Fitting a Minibinder to a Carrier Domain

A surface that mixes exposed hydrophobic side chains with charges of both signs poses a chemical problem: a binder must cover the hydrocarbon while leaving each charge with water or a partner. Here that surface belonged to a carrier domain-containing protein from Actinomycetes, and the binder was a 66-residue minibinder. All structures and binding outcomes below were predictions, with no measurements behind them.

Target sequence: MSVTPQDAAATVMPSLDELRGVVAEILDADAADVTDDADFMADLEVDSLMALEVVVVLEKRFGVKFSESELRQVTSLRQAHQLLDRKIPAL

Starting binder: SLPVARAIRRGWDRFQRIIKLIAGVDLADGEELDVSGLSPETASSALIVQKYFIEYVQRQLAKAAQ

Folding the sequences together gives this model.
Amino acid sequence: MSVTPQDAAATVMPSLDELRGVVAEILDADAADVTDDADFMADLEVDSLMALEVVVVLEKRFGVKFSESELRQVTSLRQAHQLLDRKIPAL
Amino acid sequence: SLPVARAIRRGWDRFQRIIKLIAGVDLADGEELDVSGLSPETASSALIVQKYFIEYVQRQLAKAAQ
């Protein structure tokens, strides 16, 4: 079977806790350290390429596409969650 | 310097990982990204990732020059 839908493009918005688990896995971090407003770079030592990896995994898991300017907006778990909310269609 | 070389190597490893995620390509160490077999959307995404990696390396090299 091919990989359609790429991806099982999810039409369901994840909860913040579900997203925390995904982001912690990508960052190889303890989920308890990925607090809602922790700044990825300042508080978690995430560099710009690690932040880019987070966004790419979210695009693949949720079937969305972020512009380059949107990629630069993702600085915390809450910001990533808000960006997904804007991109996943409401039902 | 040695810290800069380590930082560049970490960035290269992450670049390889991201390219695998978006394009399914396993780049070998030092292999140049070739987008010619990729869909236009995938190619565009891969080139953006390469731009971020090049900028990362330039920042590490600029730190070493000081």
């Amino acid at each position: 079977m091919s990989v359609t839908p790429q991806d099982a493009a999810a039409t369901v918005m994840p909860s913040l806790d579900e997203l925390r688990g995904v982001v912690a896995e990508i960052l190889d971090a303890d989920a308890a350290d990925v607090t809602d407003d922790a700044d990825f770079m300042a508080d978690l030592e995430v560099d710009s390429l690690m932040a880019l990896e987070v966004v790419v995994v979210l695009e693949k898991r949720f079937g969305v596409k972020f512009s380059e300017s949107e990629l630069r907006q993702v600085t915390s778990l809450r910001q990533a969650h808000q960006l997904l909310d804007r991109k996943i269609p409401a039902l | 310097s040695l810290p800069v070389a380590r930082a560049i190597r970490r960035g290269w490893d992450r670049f390889q990982r991201i390219i695998k995620l978006i394009a399914g390509v396993d780049l070998a160490d030092g292999e140049e990204l070739d987008v010619s077999g990729l869909s236009p959307e995938t190619a565009s995404s891969a080139l953006i990732v390469q731009k971020y990696f090049i900028e990362y390396v330039q920042r590490q090299l600029a730190k070493a020059a000081q």

Two binder helices faced the target's hydrophobic Leu49, Met50, Leu52 and Val56, along with its charged Asp47, Glu53, Lys65, Glu68 and Arg72. Each binder mutant was made from, and compared with, the current lead, initially the starting design.

1. Val49→Glu changed a residue in the binder's second helix that rested against target Leu52. In short, binding was predicted to be far worse. No reliable pose emerged, so the new contacts were unknown. A carboxylate probably could not repay the cost of shedding water beside a leucine.

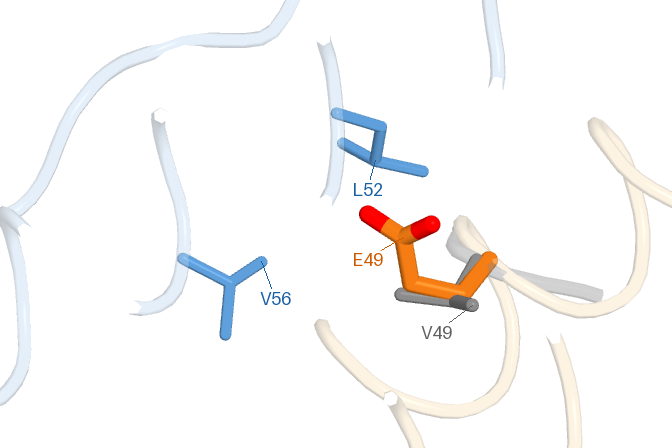
Val49→Glu laid onto the earlier design's pose near target Leu52 and Val56, with the old side chain gray, the new one orange and target residues blue. Dashes in these pictures mark polar contacts in a single prediction; only those that persist from model to model count as bonds in the text.

2. Gly11→Trp replaced a first-helix glycine that only grazed target Leu49. In the modeled complex, this mutant bound far less favorably than the current lead. It could not be placed with confidence, and one plausible explanation was that the bulky indole had no room.

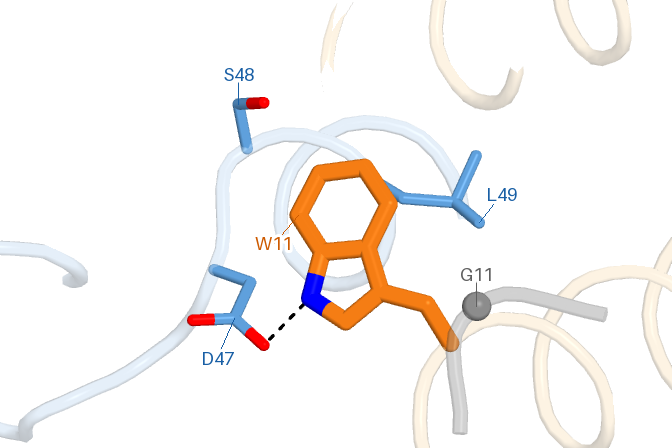
Gly11→Trp with target Asp47, Ser48 and Leu49.

3. Leu21→Arg altered a first-helix leucine lying against target Val56. When the mutation was modeled, the complex was destabilized. Arg21 formed a salt bridge with target Glu53, while binder Arg14 lost its own bridge to that residue and binder Ile48 gained contact with target Leu71. The new ion pair apparently did not make up for the lost hydrophobic packing.

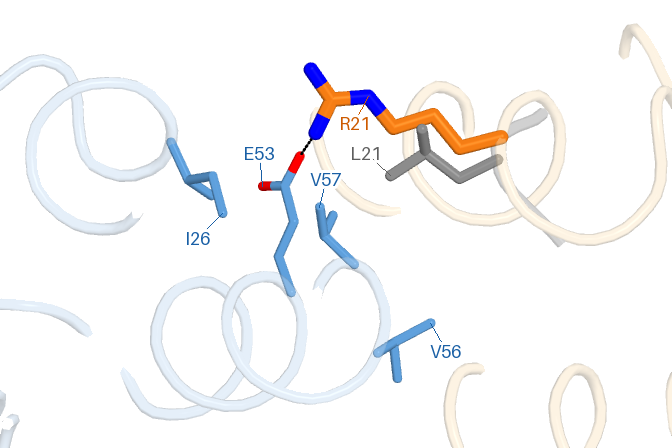
Leu21→Arg with target Ile26, Glu53, Val56 and Val57.

4. Leu21→Lys put a different cation in place of the same leucine beside target Val56. The binder was now expected to bind less readily. Lys21 also paired with target Glu53, and hydrogen bonds appeared between binder Ile22 and target Lys60, through the backbone, and between binder Ser45 and target Glu59. Both mutants suggested that covering the target's valine mattered more than adding polar contacts.

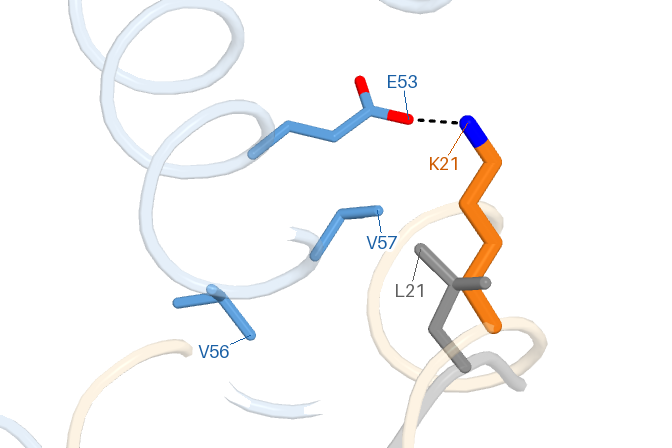
Leu21→Lys with target Glu53, Val56 and Val57.

5. Gly11→Ile placed a branched side chain where glycine had skimmed target Leu49. The prediction was a poorer binder than the current lead. Binder Ile11 and Ile18 both gained packing against that leucine, but binder Tyr56 lost it. Together with the tryptophan result, this suggested that bulk at position 11 disturbed the fit.

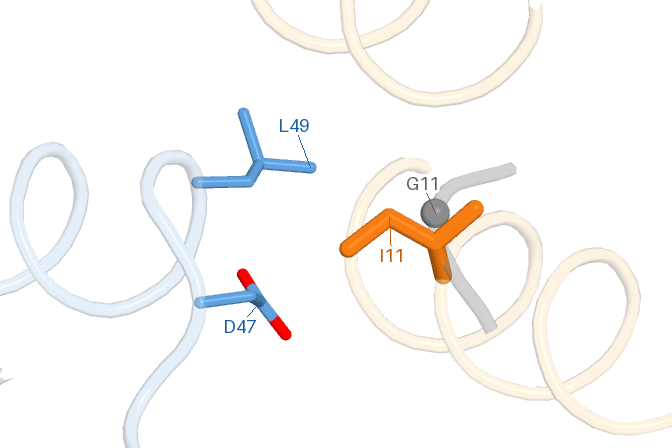
Gly11→Ile with target Asp47 and Leu49.

6. Lys51→Arg exchanged a second-helix lysine that paired with target Glu68 and lay near the like charge of target Arg72. The computed verdict was better binding, and this mutant became the current lead. Arg51 kept both the bridge and the positive neighbor, so the contacts did not explain the gain. Its broad guanidinium may have met the carboxylate with better geometry.

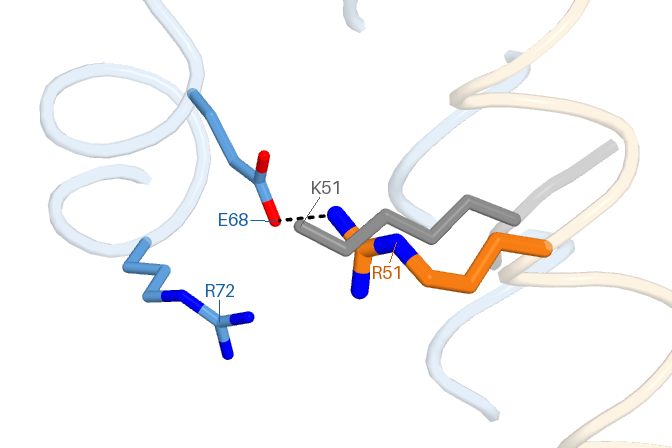
Lys51→Arg with target Glu68 and Arg72.

7. Ser45→Asp changed a second-helix serine that had hydrogen-bonded to target Lys65 at the start but had no steady partner in the current lead. In the model, the mutant bound about as favorably as that lead, and it was not kept. Asp45 paired with target Lys65, binder Tyr52 hydrogen-bonded to target Glu68, and binder Arg51 was no longer close to target Arg72. Desolvation may have offset these apparent gains.

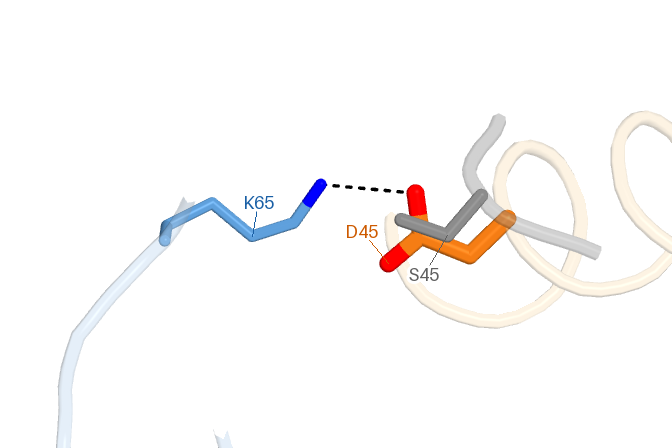
Ser45→Asp with target Lys65.

8. Ser45→Val made the same unpartnered serine hydrophobic. On modeling, the complex was greatly destabilized. Val45 only brushed target Leu71, and binder Tyr56 lost its packing against target Leu49. These changes hardly explained so large a loss, though the position may have needed a polar group, which serine and aspartate both supplied.

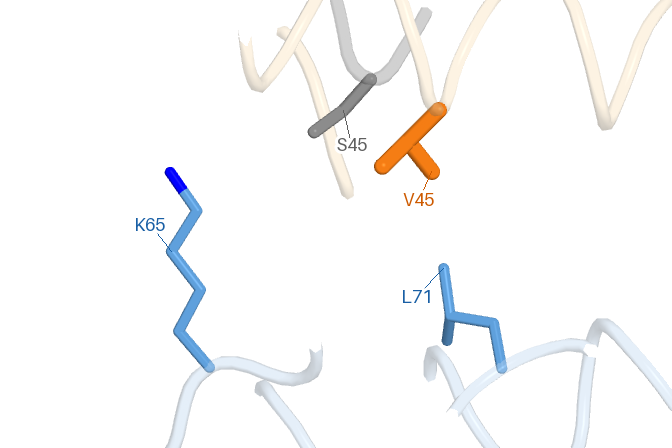
Ser45→Val with target Lys65 and Leu71.

9. Tyr52→Glu replaced a second-helix aromatic ring that leaned on target Leu52. The binder was now predicted to bind far less readily. Glu52 still touched that leucine, and it added a hydrogen bond to target Ser48 and a salt bridge to target Arg72. Polar links were probably a poor exchange for the ring's broad nonpolar face.

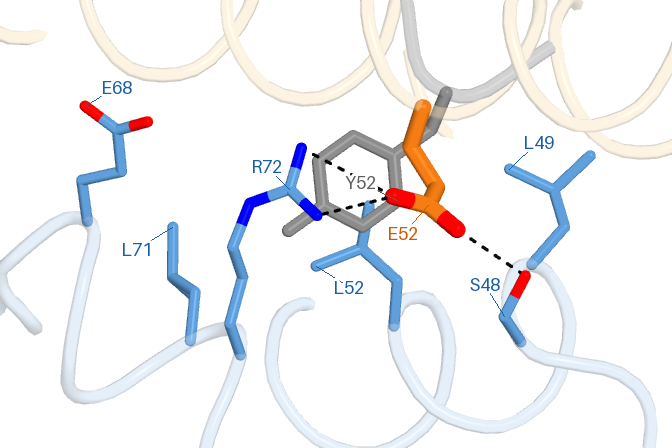
Tyr52→Glu with target Ser48, Leu52 and Arg72 among its neighbors.

10. Arg51→Asn shortened and neutralized the residue that bridged to target Glu68 near target Arg72. It was computed to be a poorer binder than the current lead. Asn51 held no lasting target contact, which suggested that the salt bridge was worth more than relief from the nearby repulsion.

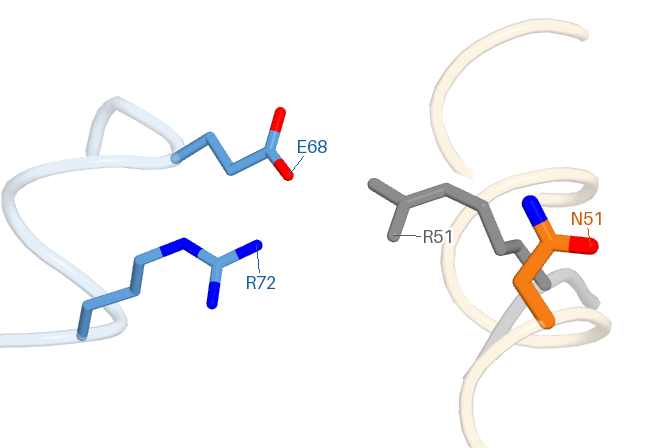
Arg51→Asn with target Glu68 and Arg72.

11. Ile22→Glu put an acid at a first-helix position touching target Val56. The prediction, in brief, was little change, and the lead stood. Glu22 kept that contact and paired with target Lys65, but also approached the negative target Glu59, while binder Ile18 gained packing against target Leu52. Attraction and repulsion may have roughly canceled.

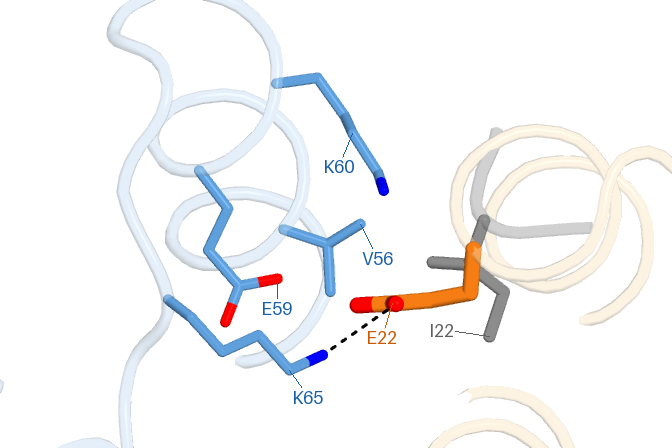
Ile22→Glu with target Val56, Glu59, Lys60 and Lys65.

12. Arg17→Asn replaced a first-helix arginine salt-bridged to target Glu53. In the computed complex, the mutant bound less favorably than the current lead. Asn17 still hydrogen-bonded to that glutamate, but a neutral amide presumably attracted it less than a full positive charge had.

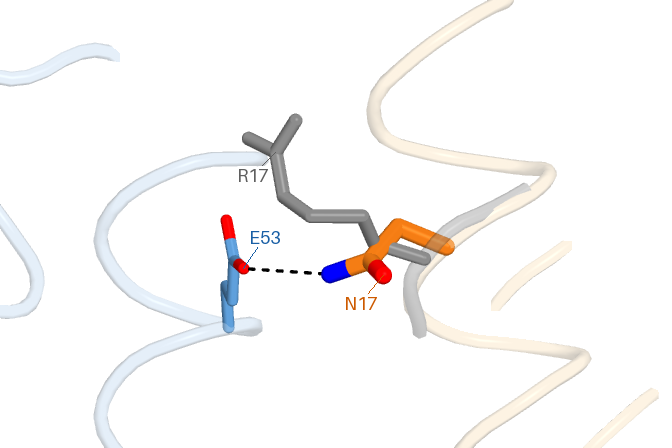
Arg17→Asn with target Glu53.

13. Arg59→His changed a second-helix residue hydrogen-bonded to target Ser48. When this was modeled, the stability of the complex was essentially unaffected, and arginine stayed. His59 had no regular target partner, while binder Ile18 gained contact with target Leu49. Either the hydrogen bond contributed little or the new packing may have compensated.

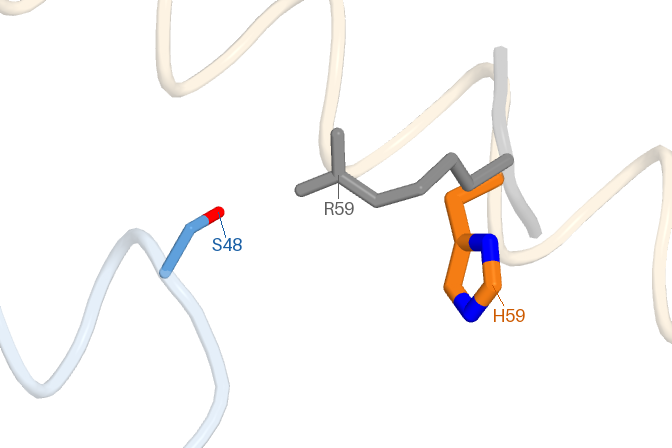
Arg59→His with target Ser48.

14. Arg14→Thr shortened a first-helix side chain that lay across target Leu49, Met50 and Glu53 and formed a salt bridge with the last. The binder was now expected to bind more readily, and it became the current lead. Thr14 kept that packing without the bridge, and binder Ile18 gained contact with target Leu52. A compact residue may have let the helix seat better, with binder Arg17 still available to pair with the glutamate.

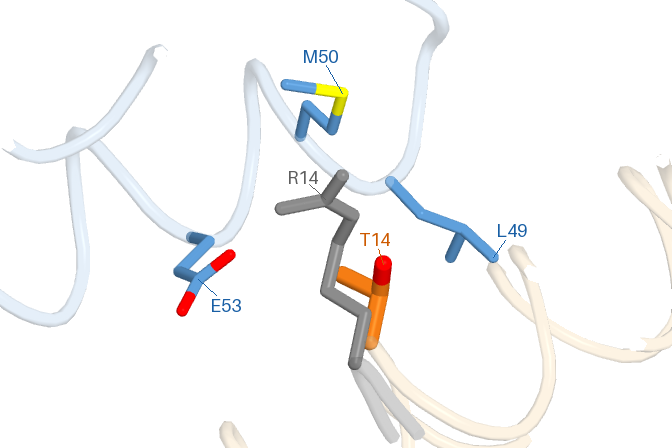
Arg14→Thr with target Leu49, Met50 and Glu53.

15. Tyr56→Phe removed the hydroxyl from a second-helix ring resting against target Asp47 and Leu49. The mutant was predicted to be on par with the current lead and was not carried forward. Phe56 made the same contacts, suggesting that the ring did most of the work.

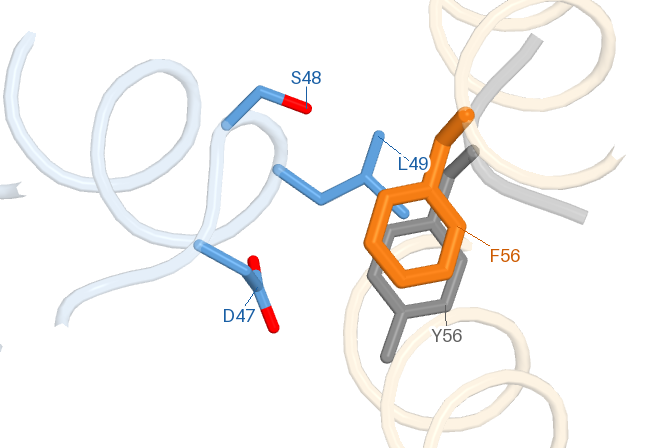
Tyr56→Phe with target Asp47, Ser48 and Leu49.

16. Tyr52→Phe removed the hydroxyl from the binder ring beside target Leu52. The short answer from the model was better binding, making this the current lead. Phe52 packed against target Leu52, Leu71 and Arg72. With no hydroxyl to solvate, the ring probably settled more easily among their aliphatic carbons, consistent with glutamate's poor showing here.

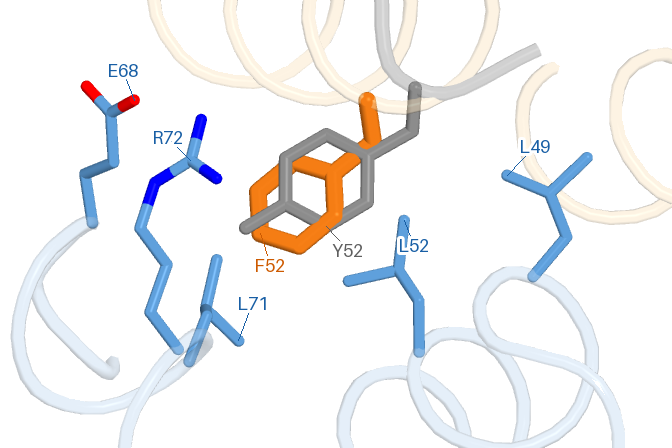
Tyr52→Phe with target Leu52, Leu71 and Arg72 among its neighbors.

17. Glu55→Trp exchanged a second-helix acid, paired with target Arg72, for a large aromatic. In the modeled complex, it bound less favorably than the current lead. Trp55 found no persistent target contact, although binder Phe52 gained one with target Glu68. The lost salt bridge was the likely cost.

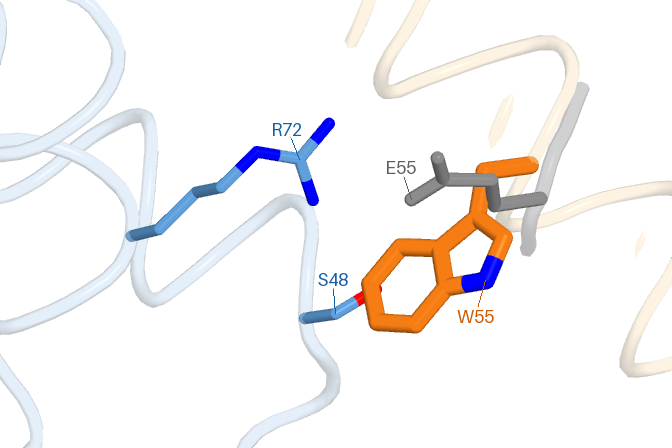
Glu55→Trp with target Ser48 and Arg72.

The best design overall carried Arg14→Thr + Lys51→Arg + Tyr52→Phe. It was predicted to bind far better than the start, with a confidently modeled interface.

Final binder: SLPVARAIRRGWDTFQRIIKLIAGVDLADGEELDVSGLSPETASSALIVQRFFIEYVQRQLAKAAQ

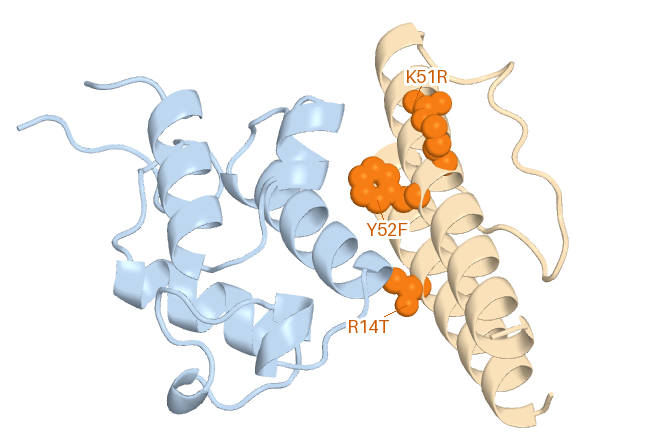
The whole final complex, with the target pale blue, the binder pale orange and the side chains that differ from the start as orange spheres.

For this target, the predictions favored a closely fitted hydrophobic center: binder Leu21 against target Val56, binder Val49 and Phe52 against target Leu52, and either tyrosine or phenylalanine at binder position 56 against target Leu49. Binder Ile18, Ile48 and Phe53 added packing but were never varied. Near target Leu49, smaller binder residues were preferred, with glycine at 11 and threonine at 14.

Around that center, the predictions favored complementary charges: binder Arg17 with target Glu53, binder Arg51 with target Glu68, and binder Glu55 with target Arg72. Binder Arg10 also paired with target Asp47 in the final model, though its contribution was untested. The binder tolerated glutamate at 22, aspartate at 45 and histidine at 59. The predictions argued against bulk at 11, cations at 21, valine at 45, acids at 49 or 52, and giving up the salt bridges at 17, 51 or 55.